# Shaping a nanobody against a Luteibacter antitoxin domain

A tryptophan, set in a helix with aliphatic side chains nearby, marks this site on the Xre/MbcA/ParS-like toxin-binding domain-containing antitoxin protein of Luteibacter yeojuensis. The binder is a nanobody, numbered sequentially along its chain. All structures and binding effects here come from computation, not measurement.

Target: MDMLAVLDQASRIDPDRGRVYRWYADDPIAGLGDRTAADLVRAGETSRLLALLREIEAAERSARHVRGK

Starting nanobody: QVQLQESGGGLVQAGGSLRLSCAASGSIAYFGVMGWYRQAPGKEREFVAGINRNGDTNYADSVKGRFTISRDNAKNTVYLQMNSLKPEDTAVYYCAVANIFYTGAGELDESDYAYWGQGTQVTVSS

Mutated positions always belong to the binder, and each round starts from the running best.

## CDR loops along the target helices

Round 1. Do R to V at position 53, S to Y at 111 and Y to L at 115 do anything to binding?

Result: Not really; the prediction is neutral, and the starting design stays. The pose shifts. Binder L115 loses the tyrosine's packing on target A59, and Y111 loses a backbone hydrogen bond to target R67. Possibly in compensation, binder V53 packs on target P28 and T103 hydrogen-bonds to target D27.

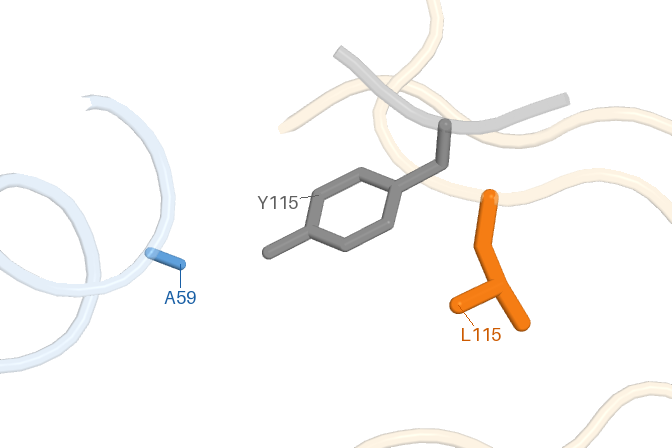
Y to L at position 115 near target A59, with the old side chain gray, the new one orange and the target blue. The close-ups each come from a single predicted structure, whose polar contacts are dashed; the discussion ignores those that don't recur across predictions.

Round 2. Do I to P at position 28, Y to W at 30 and F to W at 101 bring stronger binding?

Result: No, predicted binding weakens, with no reliable pose. Binder I28 lay against target A30, Y30 against E55 and I56, and F101 against A10, I13, D14 and W23. Larger rings or a stiffer CDR1 may fit poorly.

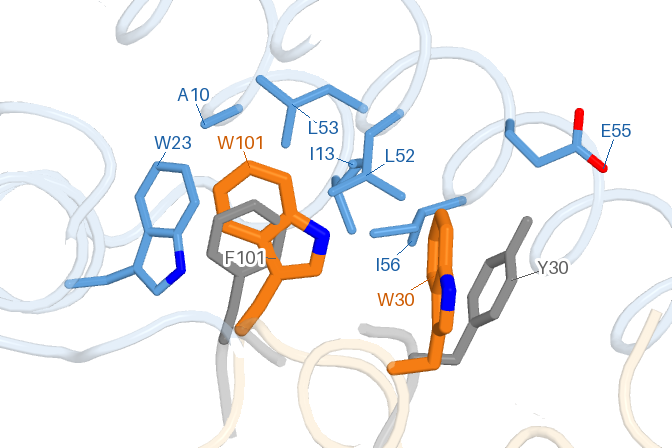
The tryptophans at 30 and 101, overlaid on the earlier pose near target W23, E55 and I56.

Round 3. Does I to G at position 28 make the binder less effective?

Result: No, it is predicted to be more effective and becomes the running best. The isoleucine packed on target A30, whereas the glycine only grazes target E55, I56 and A59. Added flexibility may let CDR1 settle differently.

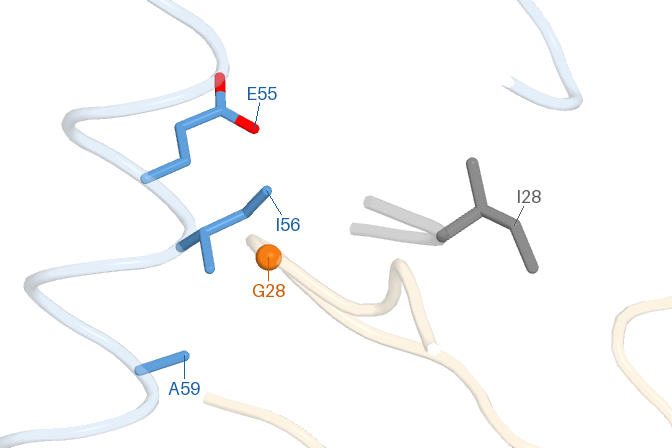
I to G at position 28 near target E55, I56 and A59, with the old binder overlaid on the new pose.

Round 4. Up, down or flat: how does A to V at position 114 affect binding?

Result: Flat in the prediction, so alanine stays. The larger valine packs on target E60, and binder F101 reaches target L53, but binder N99 and Y115 lose hydrogen bonds to E60. The gains and losses seem to cancel.

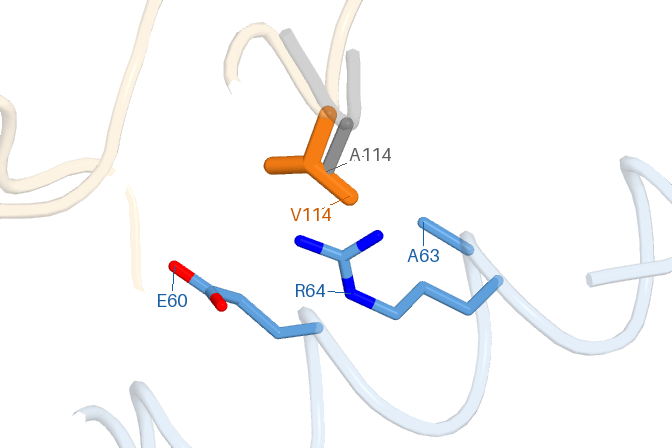
A to V at position 114 near target E60, A63 and R64.

## The patch around target W23

Round 5. Do R to L at position 53, F to Y at 101 and T to G at 103 affect binding at all?

Result: Yes, they weaken it greatly in the model, leaving the pose uncertain. Binder R53 hydrogen-bonded to the target's P28 backbone, and T103 to target R22; neither new side chain can do so. Tyrosine also brings a hydroxyl to a largely nonpolar patch.

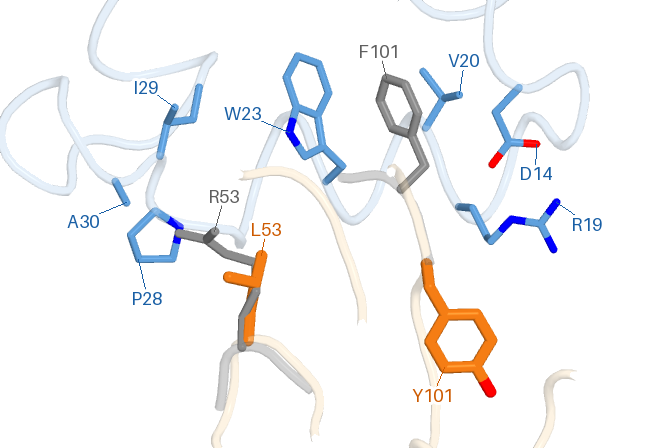
F to Y at 101 and R to L at 53, overlaid on the earlier pose near target V20, W23 and P28.

Round 6. Do S to T at position 27, R to S at 53 and F to Y at 101 strengthen binding?

Result: No, predicted binding weakens sharply, and no dependable pose emerges. Binder S27 hardly met the target, while F101 nestled among target A10, I13, D14, V20 and W23. Tyrosine is again suspect, but position 53 changes again too.

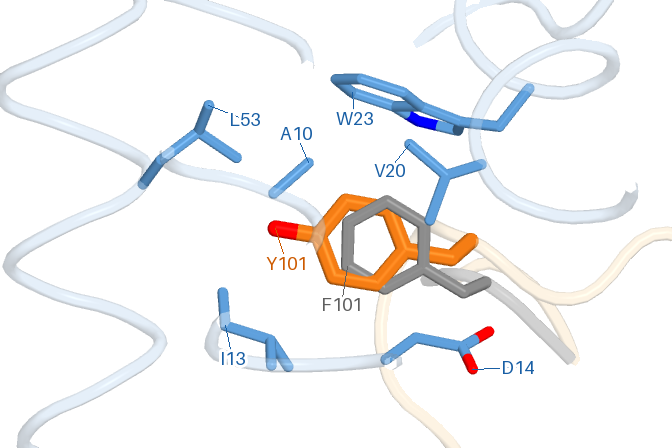
F to Y at position 101 among target I13, V20 and W23.

Round 7. Do N to R at position 99, I to Y at 100 and A to D at 114 make the binder less effective?

Result: Yes, far less in the prediction, with the pose unresolved. Binder N99 hydrogen-bonded to target E60, and I100 packed on target W23 and I29. Larger replacements may crowd these spots, and D114 could repel E60.

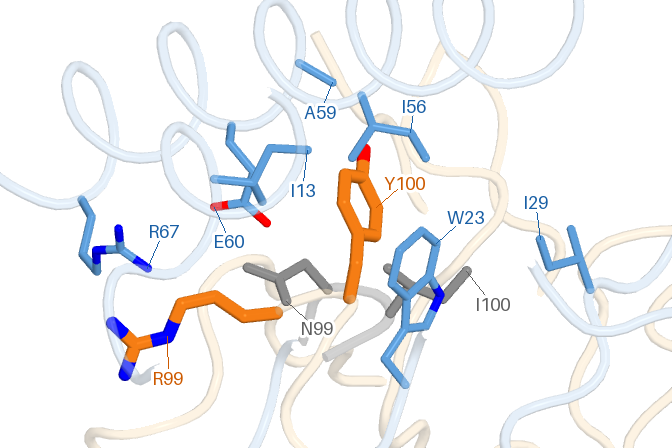
I to Y at 100 and N to R at 99 near target W23, I29 and E60.

Round 8. Up, down or flat for F to D at position 101, Y to Q at 113 and A to F at 114?

Result: Down, steeply, with no trustworthy pose predicted. Binder Y113 and A114 touched the target only lightly. Replacing the well-packed F101 ring with a charged group is the likeliest cost, though it is not tested alone.

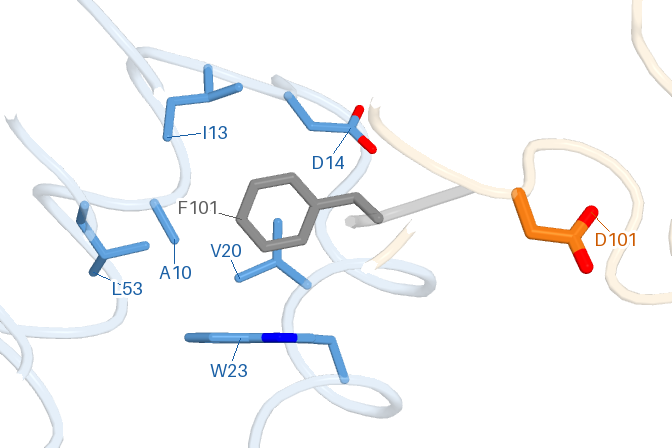
F to D at position 101, overlaid on the earlier pose near target I13, V20 and W23.

## The helix from L52 to R67 and the nearby loop

Round 9. Do S to N at position 27, Y to K at 30 and Y to I at 115 do anything to binding?

Result: Yes, they weaken predicted binding, and the pose is doubtful. Lysine probably suits target L52 and I56 less well than the binder's Y30 ring. Binder Y115 packed on target A59, E60 and A63, with hydrogen bonds to E60 that isoleucine's side chain cannot supply.

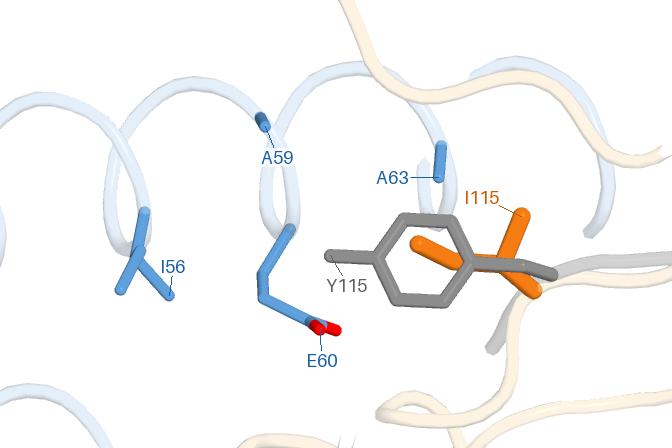
Y to I at position 115 near target A59, E60 and A63.

Round 10. Does G to K at position 28 bring stronger binding?

Result: No, modelled binding is much weaker, with no convincing placement. The glycine skimmed target E55, I56 and A59. A long, charged side chain may disturb this approach, despite the nearby glutamate.

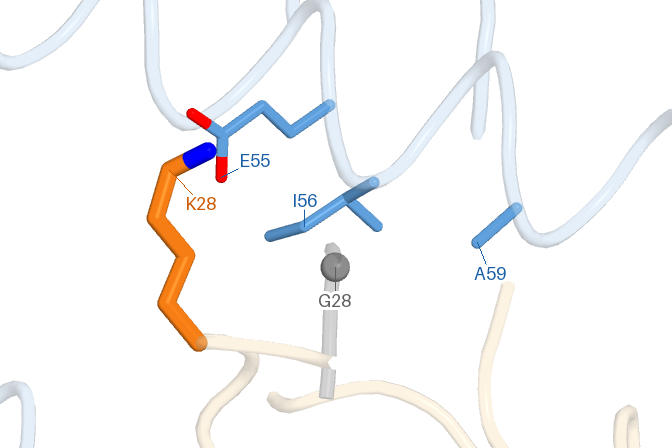
G to K at position 28, overlaid on the earlier pose near target E55, I56 and A59.

Round 11. Do F to Y at position 101, T to V at 103 and S to G at 111 make the binder less effective?

Result: Yes, much less by prediction, and the pose is unsettled. Binder S111 had no lasting contact. Valine lacks the hydroxyl that T103 could offer target R22, and tyrosine again replaces the ring packed against target W23.

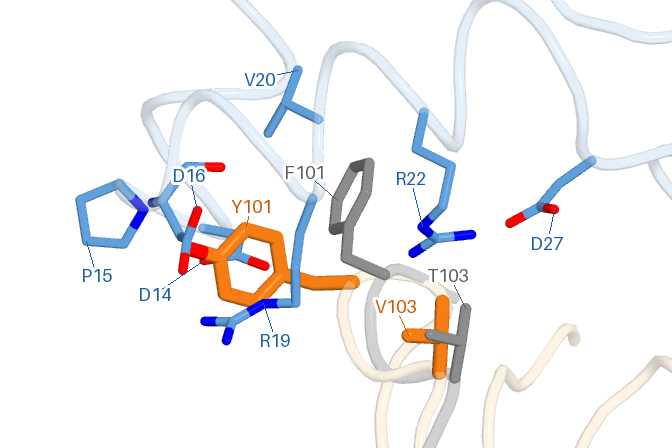
F to Y at 101 and T to V at 103, overlaid on the earlier pose near target V20, R22 and D27.

Round 12. Up, down or flat for Y to F at position 113?

Result: Far down in the computation, without a reliable pose. Binder Y113 only brushed target R67, so its contacts do not explain the cost of removing a hydroxyl.

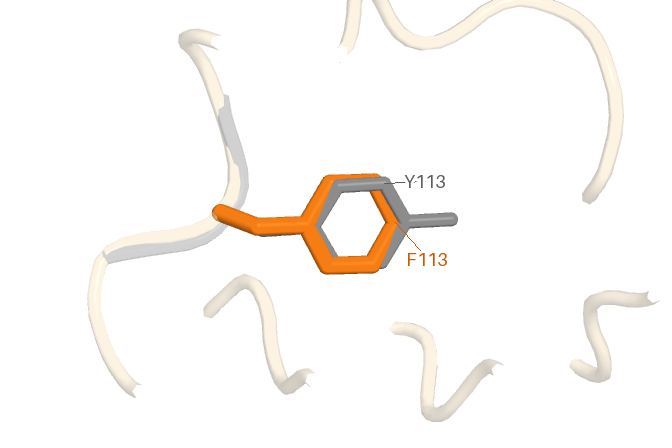
Y to F at position 113, overlaid on the earlier pose, with no target residue close enough to draw.

## The edge around R19, R22 and P28

Round 13. Do G to I at position 28, T to H at 103 and G to D at 104 change binding at all?

Result: Not really; the prediction is neutral, and the running best stays. Binder H103 still packs on target R22 but hydrogen-bonds to D27 instead. Neither I28 nor D104 holds a steady contact, so glycine at 28 is not indispensable in this combination.

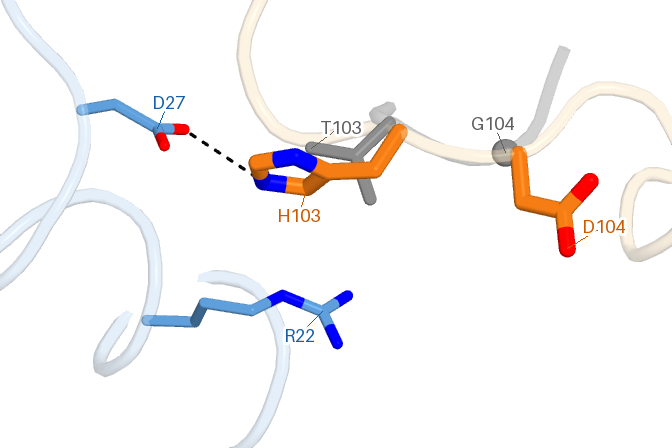
T to H at 103 and G to D at 104 near target R22 and D27.

Round 14. Do Y to F at position 30, Y to R at 102 and T to S at 103 bring stronger binding?

Result: Yes, predicted binding is much stronger, making this the running best. Binder F30 keeps target L52 and I56 and adds I29, nonpolar neighbors that plausibly suit a plain ring. Binder S103 hydrogen-bonds to target D27 in place of R22. Binder R102 packs on target R19, as the tyrosine did, despite their like charges. The credit cannot be divided from this round.

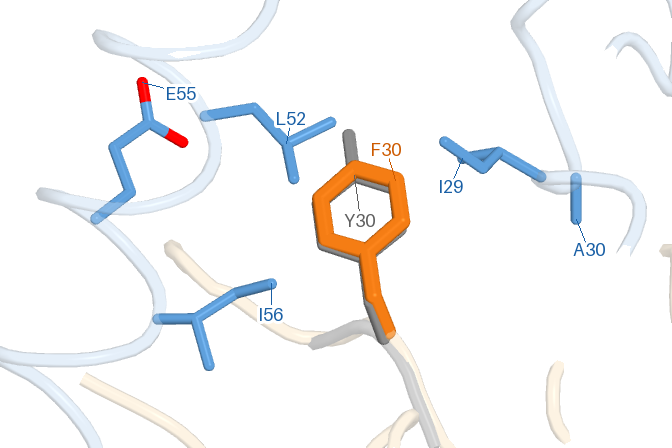
Y to F at position 30 near target I29, L52 and I56.

Round 15. Do G to P at position 28, F to W at 101 and Y to F at 115 make the binder less effective?

Result: Yes, far less in the model, with no firm pose. Proline restricts CDR1, and tryptophan may overfill the space binder F101 occupied beside target W23. The ring at 115, which lay along target A59, E60 and A63, loses its hydroxyl.

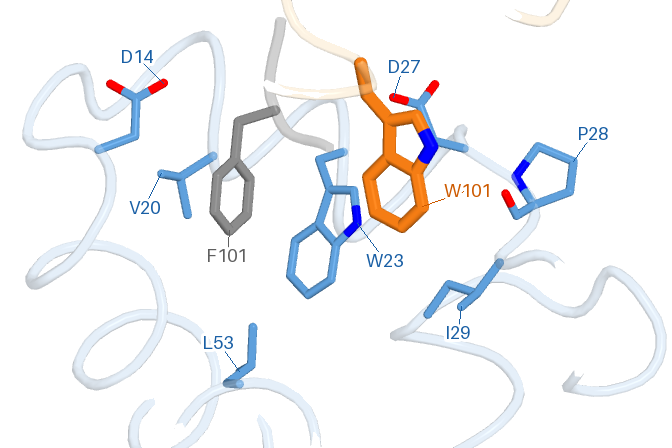
F to W at position 101, overlaid on the earlier pose near target V20, W23 and L53.

Round 16. Up, down or flat for R to T at position 53, G to D at 104 and D to S at 109?

Result: Up, in the prediction, and this becomes the running best. Binder T53 hydrogen-bonds to the backbone of target P28, which R53 now scarcely reached. Binder N54 gains packing on P28, and framework N73 meets target A30 and D34, while binder N99 lets go of E60 and W116 of R67. The shorter threonine may allow a closer approach, but D104 and S109, though without steady contacts, could also contribute.

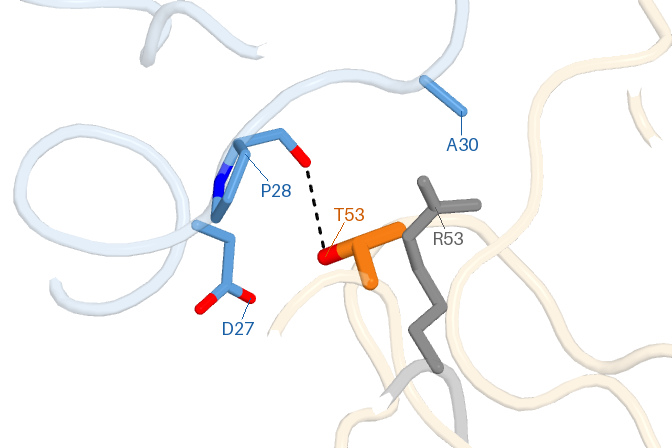
R to T at position 53 near target D27, P28 and A30.

Round 17. Does R to Y at position 102 do anything to binding?

Result: Yes, it greatly weakens predicted binding, so arginine stays. Tyrosine still packs on target R19 and removes the like-charge pairing, and binder F101 gains contact with R19. These contacts do not explain the loss.

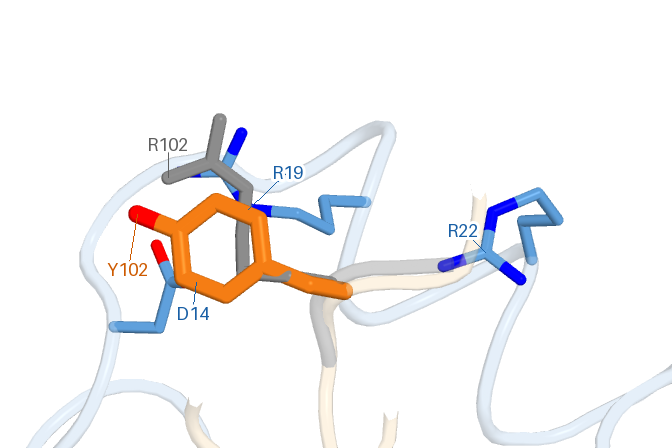
R to Y at position 102 near target D14, R19 and R22.

## What the target wants

The overall best is the round 16 design, predicted to bind far better than the start, with a confidently modelled interface. It carries G28, F30, T53, R102, S103, D104 and S109.

Final nanobody: QVQLQESGGGLVQAGGSLRLSCAASGSGAFFGVMGWYRQAPGKEREFVAGINTNGDTNYADSVKGRFTISRDNAKNTVYLQMNSLKPEDTAVYYCAVANIFRSDAGELSESDYAYWGQGTQVTVSS

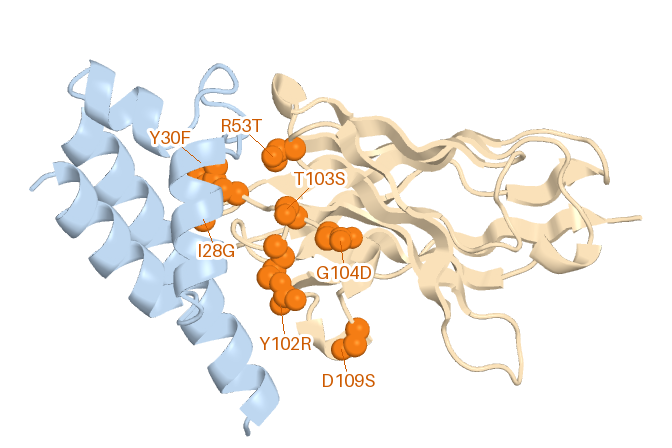
The final complex, with the target pale blue, the binder pale orange and side chains that differ from the start as orange spheres.

The predictions favor a nonpolar core: binder F101 against target A10, I13, V20 and W23, I100 against W23 and I56, and F30 against L52 and I56. Around it they favor small hydroxyl side chains, with binder T53 bonding to the target's P28 backbone and S103, in the final design, to R22. Binder N73 holds the target loop from A30 to D34, and Y115 lies along target A59, E60 and A63.

Single mutations support glycine at binder position 28, arginine at 102 and tyrosine at 113. The predictions argue against lysine at 28, tyrosine at 102 and phenylalanine at 113. Every variant replacing F101 with tyrosine, tryptophan or aspartate is also predicted to bind worse, though always alongside other mutations.